User: What sort of surface does this 68-residue minibinder cover on its target, a DUF1850 domain-containing protein from Pseudomonadota?

Target: MLLVPMVLLAAPVSAFSDSGSQGSVPQADTSQERTNSDAPLKNADAGSENRVLEVRDRSDRLLVSLPMPQGEGWCLEWNHSVEGFAVLDCYRNEHGRMVLESSHQPDFAAGLGHVPGRGRQVSDGHGGYWIKDIHEPVPGDRYLLRVGAPRVNHRLVVEDKTISLSDLAAGQRVSIGLRPVPAV

Starting binder: MDKEFAEGFLKKLEKMSTKSVESLLEEAEDNPNGMPGIISLIKGFPTFEQKAQFYKDLLKYELEKKKQ

Computed backbone of the complex, before any changes:
Amino acid sequence: MLLVPMVLLAAPVSAFSDSGSQGSVPQADTSQERTNSDAPLKNADAGSENRVLEVRDRSDRLLVSLPMPQGEGWCLEWNHSVEGFAVLDCYRNEHGRMVLESSHQPDFAAGLGHVPGRGRQVSDGHGGYWIKDIHEPVPGDRYLLRVGAPRVNHRLVVEDKTISLSDLAAGQRVSIGLRPVPAV
Amino acid sequence: MDKEFAEGFLKKLEKMSTKSVESLLEEAEDNPNGMPGIISLIKGFPTFEQKAQFYKDLLKYELEKKKQ
């Protein structure tokens, strides 16, 4: 449903969004699982902790808006300027809070993850490594990013979608964070 | 302060070219959260911004050494 504009500057119709479908919008069927009557216990807890992932520019203009239910996550990926290595920092909505969960880093940082309490380091076999189980809460559930040039290509990776922030806002400072779901 | 992080990171930076270390510093100055995975490993500071500054200070320190 939410087409949103959000997605890109091309927030066009590319409606992109979840429905790339369509010339004219059906607009209707957001209530896919009308199971509201079937799973009361879990829905109550999960609903209150659902969020929206938002990217906003310095003028508070909304550039990206994506549903981010509790337990779901995303990564910020970009090309390391020196080696072209794709770096990822991956976050999750943990009970309504933004938490850095894992990171994929080039080899030059590999020795930094051996200290207990600093996550779990796992080699990727290609000269990089993952730091997993980080569990670092992001204070305020958002942080600032100065968006890189096209060659850096800061991009959000969510499920099967990739949204280039560098295409939208290269050179600009944006905030990336979780917000409560707006009342419908 | 995180002496263990500093010692390990400086050892890695010492083996990198001056140009590579300069590029890391440019990324960190343009984008204090640009390496949040690495920066999150730093201990001994109450805020992410202070960790990021410590990270940048180590890069600057190494660059000064390489220029001498």

Model: It covers strands, loops and a small helical patch, where aromatic and aliphatic side chains lie among charged ones. All structures and outcomes here are a model's predictions, plausible but untested by measurement. Each step edits the parent sequence, meaning the best binder so far.

User: Binder Gly37, in helix 3, hydrogen-bonds through its backbone to target Asp89. True or false: Gly37→Asn would boost predicted affinity.

Model: False; predicted affinity goes down. The binder has no reliable placement, perhaps because this spot leaves little room for a side chain.

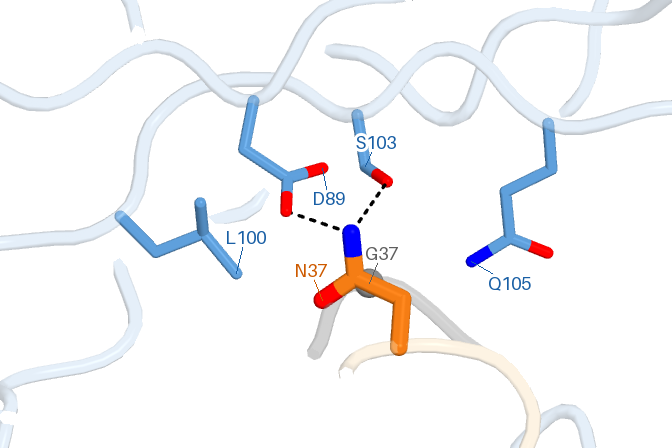
Gly37→Asn near target Asp89, Leu100 and Gln105, with the old side chain gray, the new one orange and target residues blue. These views use one predicted model apiece and draw its polar contacts as dashes; some don't hold up in repeat predictions, and the text doesn't count them.

User: Binder Ile42, in a loop, only grazes target Arg118. Briefly: Ile42→Arg and binding?

Model: Impairs it, in the prediction. How the binder would sit becomes uncertain, and repulsion between the arginines is a possible cause.

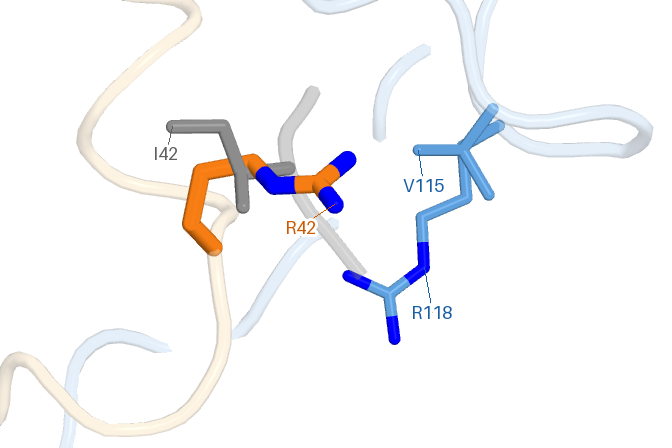
Ile42→Arg beside target Val115 and Arg118.

User: Binder loop residue Asn31 rests on target Leu145 and hydrogen-bonds to the backbone of Arg146. Would Asn31→Phe help or hurt the interaction?

Model: Help, as modelled, so Phe31 enters the parent sequence. It gives up the hydrogen bond but lies against target Leu76, Trp78 and Leu145, a hydrophobic patch that probably suits a broad ring better than an amide. Elsewhere, binder Phe48 gains target Val138, while binder Ile38 leaves target Phe108.

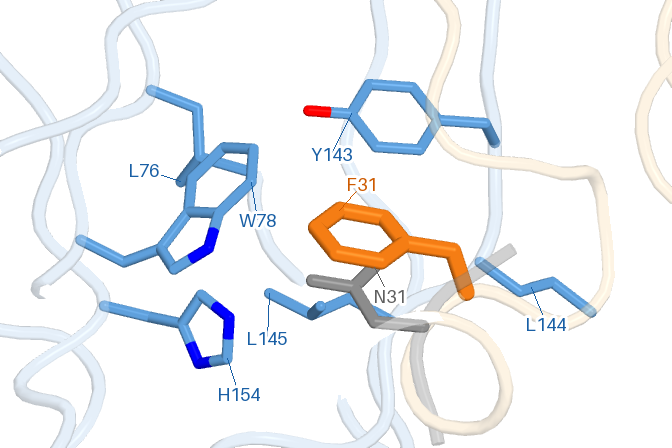
Asn31→Phe among target Leu76, Trp78, Tyr143 and Leu145.

User: Binder Phe5, in helix 1, touches target Leu112. In the binder's loops, Met35 brushes target Trp78 and Asp89, and Pro46 has no lasting contact. Classify the effect of Phe5→Met, Met35→Lys and Pro46→Arg on binding as increased, decreased or unchanged.

Model: Decreased, by prediction. Met5 keeps target Leu112, Lys35 leans on target Trp78, and Arg46 finds no partner. The binder shifts, and its Asp2 loses a salt bridge to target Arg118. The added positive charge may be unwelcome, but no single edit can be blamed.

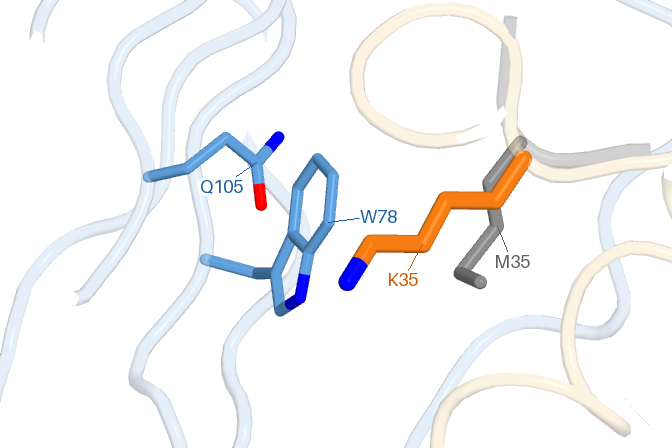
Met35→Lys near target Trp78 and Gln105.

User: Binder Phe5 sits on target Leu112, and binder Phe31 on target Leu76, Trp78 and Leu145. True or false: Phe5→Glu with Phe31→Val would boost affinity.

Model: False; computed affinity drops. The binder moves, with Glu5 against target Val115 and Val31 just reaching target Leu144. Both edits take a ring off hydrophobic surface, so either could account for the loss.

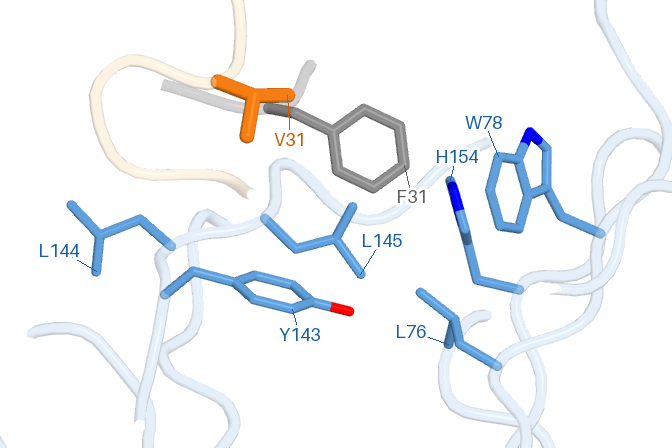
Phe31→Val with target Leu76, Trp78, Leu144 and Leu145.

User: Asp2, in the binder's opening loop, forms that salt bridge with target Arg118. Briefly: Asp2→Ala and binding?

Model: No real effect is predicted, and the parent sequence keeps Asp2. Ala2 has no lasting contact, and binder Glu27 loses a hydrogen bond to the backbone of target Ser81. The bridge probably adds little, as is common when water competes for the charges.

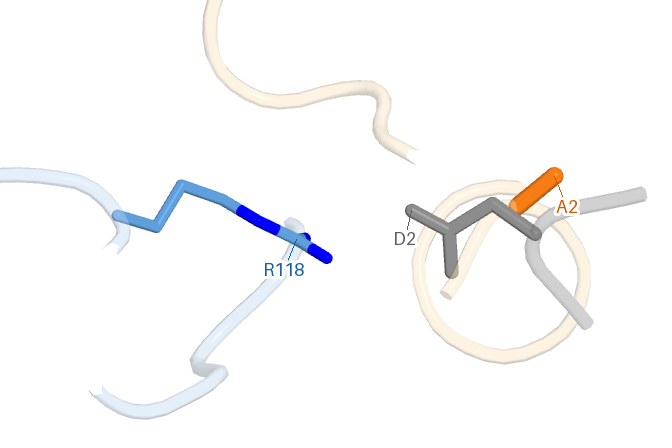
Asp2→Ala near target Arg118.

User: Would Phe31→Leu alone help or hurt, given the binder ring's contacts with target Leu76, Trp78 and Leu145?

Model: Hurt, according to the prediction. In a shifted pose, Leu31 touches target Trp78 and His154 but misses Leu76 and Leu145. Leucine is hydrophobic too, so the ring's size and flat shape seem to matter.

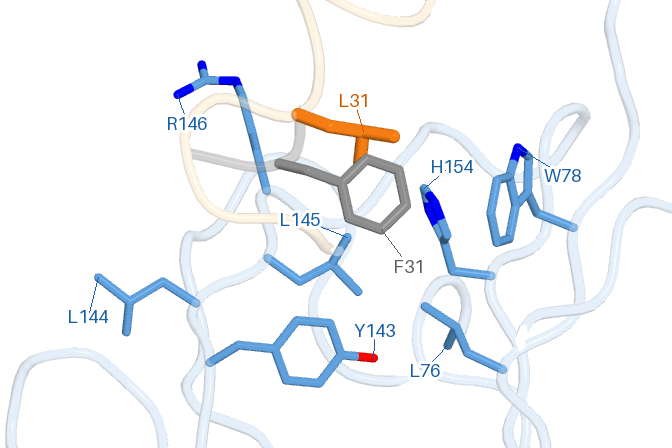
Phe31→Leu among target Leu76, Trp78, Leu145 and His154.

User: Binder Phe9, in helix 1, touches target Leu112, and binder loop residue Pro36 skims target Asp89, Tyr91 and Leu100. Binder Leu41, in helix 3, contacts target Leu112 and Ile131, its backbone hydrogen-bonding to Arg118. How would you classify binding after Phe9→His, Pro36→Leu and Leu41→Arg?

Model: Greatly decreased, as computed, with no dependable pose. Putting polar or charged groups against the target's Leu112 and Ile131 may be costly, though the proline change could also contribute.

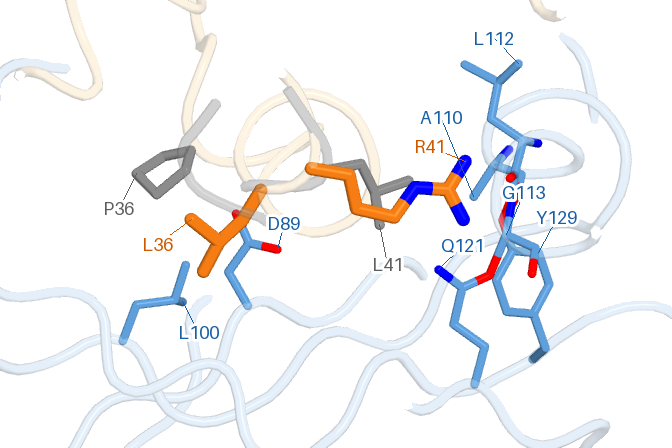
Leu41→Arg and Pro36→Leu with target Asp89, Leu100, Leu112 and Gln121.

User: Binder loop residue Phe45 has no regular partner. In binder helix 4, Leu58 grazes target Met6, and Tyr61 lies on target Leu2 and Leu3. True or false: Phe45→His, Leu58→Lys and Tyr61→Ile would raise affinity.

Model: False; predicted affinity falls sharply. No trustworthy arrangement emerges, so contacts cannot explain the drop. The edits might disturb the binder's own fold.

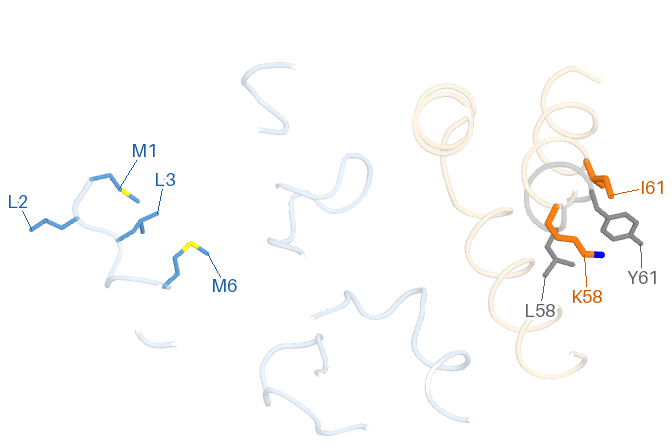
Tyr61→Ile and Leu58→Lys near target Leu2, Leu3 and Met6.

User: Binder Leu24, in helix 2, touches target Val82 and Phe108, while binder Phe45 and Pro46 make no sustained contact. Briefly: Leu24→Tyr, Phe45→Asp and Pro46→Ala, and binding?

Model: They improve modelled binding, and all three join the parent sequence. Tyr24 reaches target His80, Glu83, Pro106 and Phe108, and binder Glu27 settles on target Trp78, although binder Lys51 loses its salt bridge to target Glu136. Asp45 and Ala46 still lack partners. A ring with a polar tip plausibly suits this mixed surface, but this step does not isolate it.

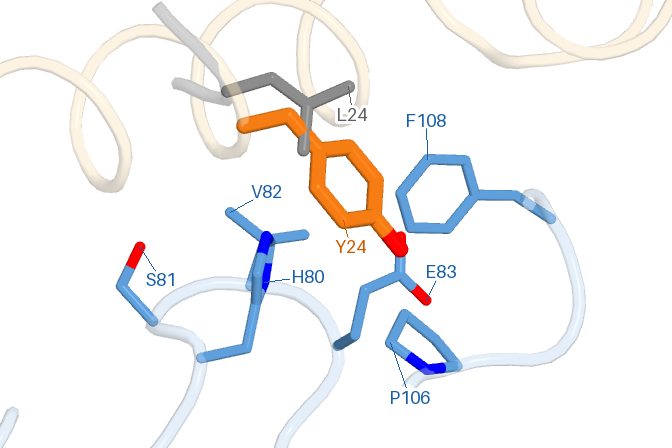
Leu24→Tyr among target His80, Glu83, Pro106 and Phe108.

User: Binder Pro36 now rests on target Tyr91, and binder Asp45 holds nothing on the target. Would Pro36→Met with Asp45→Phe help or hurt?

Model: Help greatly, the prediction says, and both are carried forward. Met36 only brushes target Asp89, and the restored Phe45 has no lasting contact, though binder Lys43 gains a hydrogen bond to the backbone of target Gly117. These contacts hardly explain so large a gain. Either edit might help the binder's loops adopt a suitable shape.

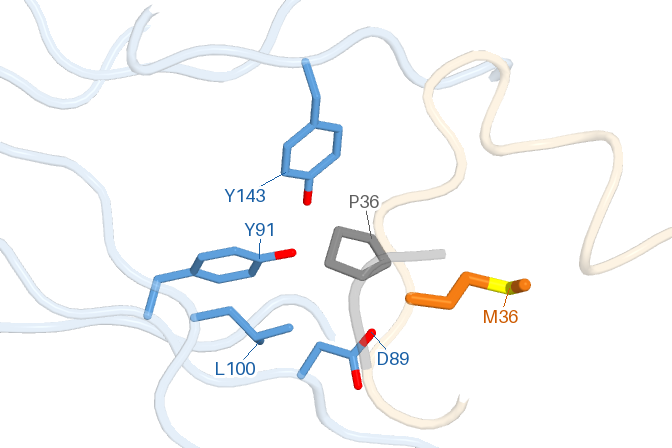
Pro36→Met near target Asp89, Tyr91 and Leu100.

User: Binder Glu29, in helix 2, skims target Arg146. Binder loop residue Asn33 touches target Tyr143 and hydrogen-bonds to the Leu144 backbone, while binder Ser40, in helix 3, meets target Ile134. Is binding increased, decreased or unchanged by Glu29→Asp, Asn33→Gln and Ser40→Glu?

Model: Decreased steeply, as modelled, and the binder's position is unresolved. A longer amide might miss the backbone hydrogen bond, or glutamate might sit poorly beside target Ile134.

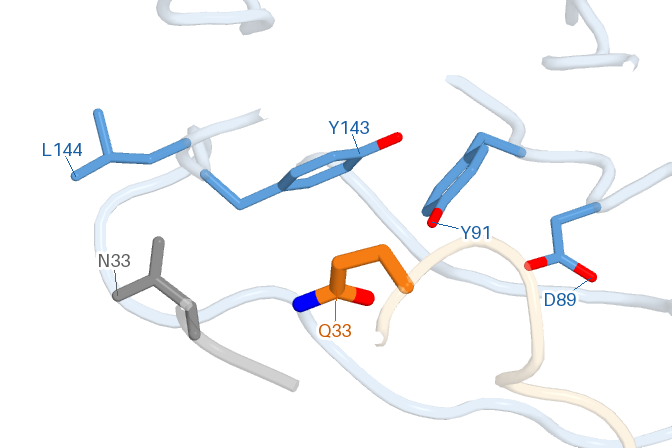
Asn33→Gln with target Tyr91, Tyr143 and Leu144.

User: Binder loop residue Met16 touches target Phe108, and binder Phe31 now contacts target Leu76, Trp78, Tyr143 and Leu145. True or false: Met16→Leu with Phe31→Met would boost affinity.

Model: False; expected affinity is much lower. Leu16 keeps target Phe108, whereas Met31 retains only target Trp78 and Leu145, and binder Asp30 leaves target His154. That fits a preference for the ring, although the edits are not separated.

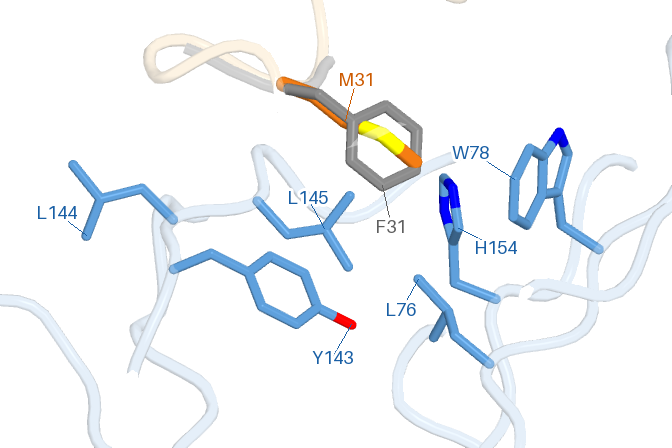
Phe31→Met among target Leu76, Trp78, Tyr143 and Leu145.

User: Binder Tyr24 lies against target His80, Glu83 and Phe108, and hydrogen-bonds to Glu83. Briefly: the reversal Tyr24→Leu and binding?

Model: Impairs it severely, by prediction. Leu24 has no persistent contact, and binder Phe9 loses target Phe108. This edit stands alone, so it supports the tyrosine's own value, probably through its reach and its hydroxyl.

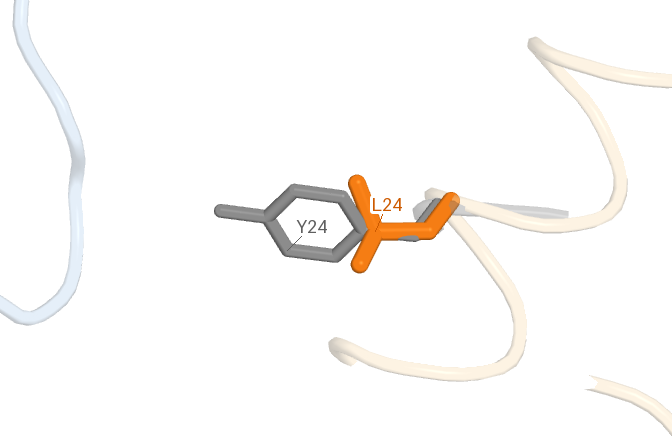
Tyr24→Leu, with no target residue near enough to be drawn.

User: Binder Lys12, in helix 1, hydrogen-bonds to the backbones of target Phe108 and Ala110 and lies along Phe108 and Leu112. Binder Phe31 occupies its hydrophobic patch. Would Lys12→Ile with Phe31→Ile help or hurt?

Model: Hurt badly, as computed. The binder shifts, leaving Ile12 on target Phe108 and Gly111 without those hydrogen bonds, and Ile31 on target Trp78 alone. Binder Asn33 also loses its bond to target Leu144. The missing amine, the missing ring or both could be responsible.

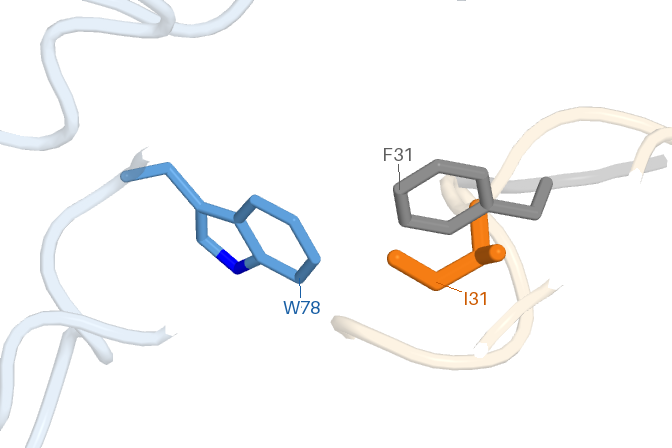
Phe31→Ile beside target Trp78.

User: In binder helix 1, Gly8 grazes target Leu112, and Phe9 contacts target Phe108 and Leu112. Binder Ser40 touches target Ile134. Classify the effect of Gly8→Ala, Phe9→Ile and Ser40→Leu on binding.

Model: Strongly decreased, in the prediction. Ala8 and Ile9 make only glancing contacts, while Leu40 reaches target Tyr91, Leu100 and Val138 in an altered pose. Binder Glu4 loses a salt bridge to target Arg118, and binder Lys12 its hydrogen bond to target Phe108. The new hydrophobic contacts apparently cannot make up for unsettling helix 1.

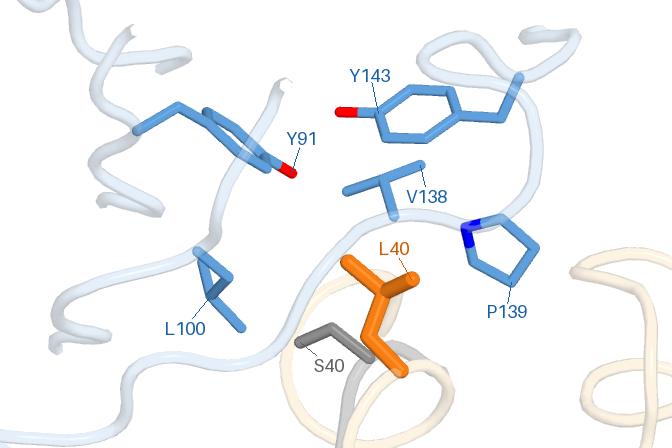
Ser40→Leu near target Tyr91, Leu100 and Val138.

User: Binder Ser23, in helix 2, lightly touches target His80, Ser81 and Val82. Binder Leu41 rests on target Ile131, its backbone bonded to Arg118. True or false: Ser23→Trp with Leu41→Glu would raise affinity.

Model: False; predicted affinity plunges, and no convincing pose remains. Tryptophan may crowd the target loop, or glutamate may pay for burying its charge against target Ile131.

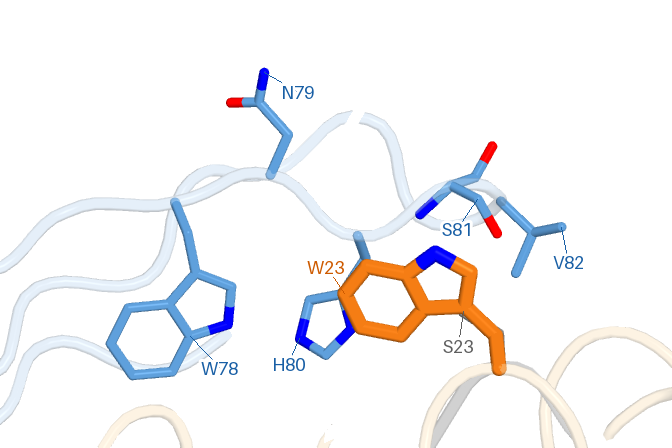
Ser23→Trp with target His80, Ser81 and Val82.

User: Binder Asp30, in helix 2, forms a salt bridge and a backbone-to-backbone hydrogen bond with target Arg146, and touches His154. Binder Lys12 still bonds to target Phe108 and Ala110. Briefly: Lys12→Leu with Asp30→Pro, and binding?

Model: They impair modelled binding heavily. Leu12 merely rests on target Phe108, Pro30 scarcely reaches target Arg146, and binder Phe9, Tyr24 and Glu27 lose some packing. New hydrogen bonds from binder Glu27 and Glu29 do not compensate. Leucine lacks lysine's amine, and proline has neither a charge nor a backbone NH, so either edit could be costly.

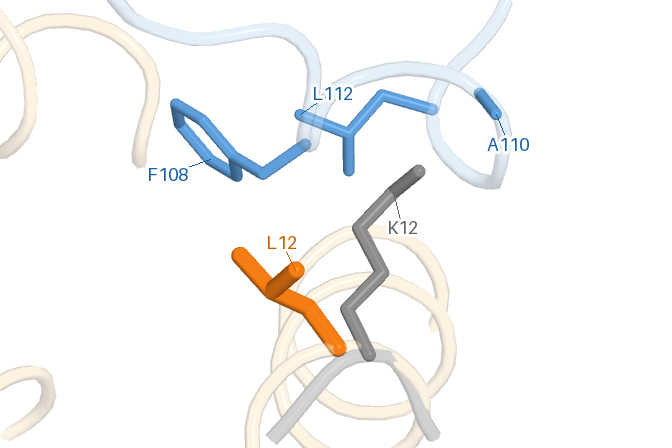
Lys12→Leu near target Phe108, Ala110 and Leu112.

User: Which design comes out best overall?

Model: The one carrying Leu24→Tyr, Asn31→Phe, Pro36→Met and Pro46→Ala. It is predicted to bind far better than the starting binder, with a confidently modelled interface.

Final binder: MDKEFAEGFLKKLEKMSTKSVESYLEEAEDFPNGMMGIISLIKGFATFEQKAQFYKDLLKYELEKKKQ

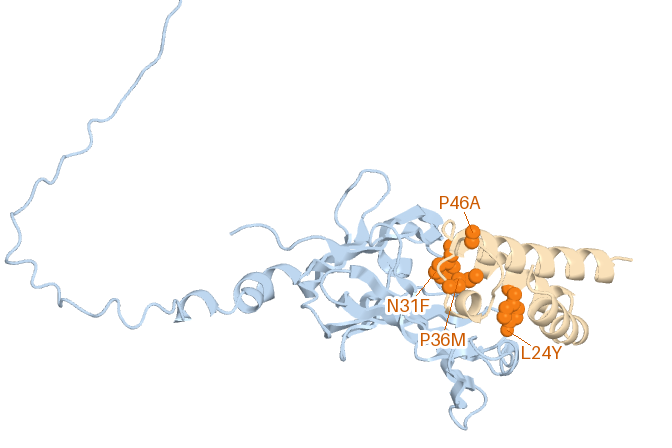
The whole final complex, with the target pale blue, the binder pale orange and side chains that differ from the start as orange spheres.

User: What does this target want from a binder?

Model: The predictions most clearly favor aromatic side chains at binder positions 31 and 24, each supported by an edit made alone. Phe31 covers target Leu76, Trp78, Tyr143 and Leu145, while Tyr24 meets target His80 and Phe108 and hydrogen-bonds to Glu83. They also favor binder Met36 and Phe45 as a pair, for reasons the contacts leave open.

Grouped edits suggest, less firmly, keeping hydrophobic binder Phe9 against target Phe108 and Leu112, and binder Leu41 against target Ile131. The same goes for the binder's polar links: Lys12 and Asn33 to the target backbone, and Asp30 to target Arg146. The salt bridge from binder Asp2 appears dispensable.

On the binder, the predictions disfavor replacing the rings at 24 and 31 with aliphatic side chains, enlarging Gly37 to asparagine, or putting arginine at 42 beside the target's Arg118. Charge at 41 is suspect too, though it only appears alongside other edits.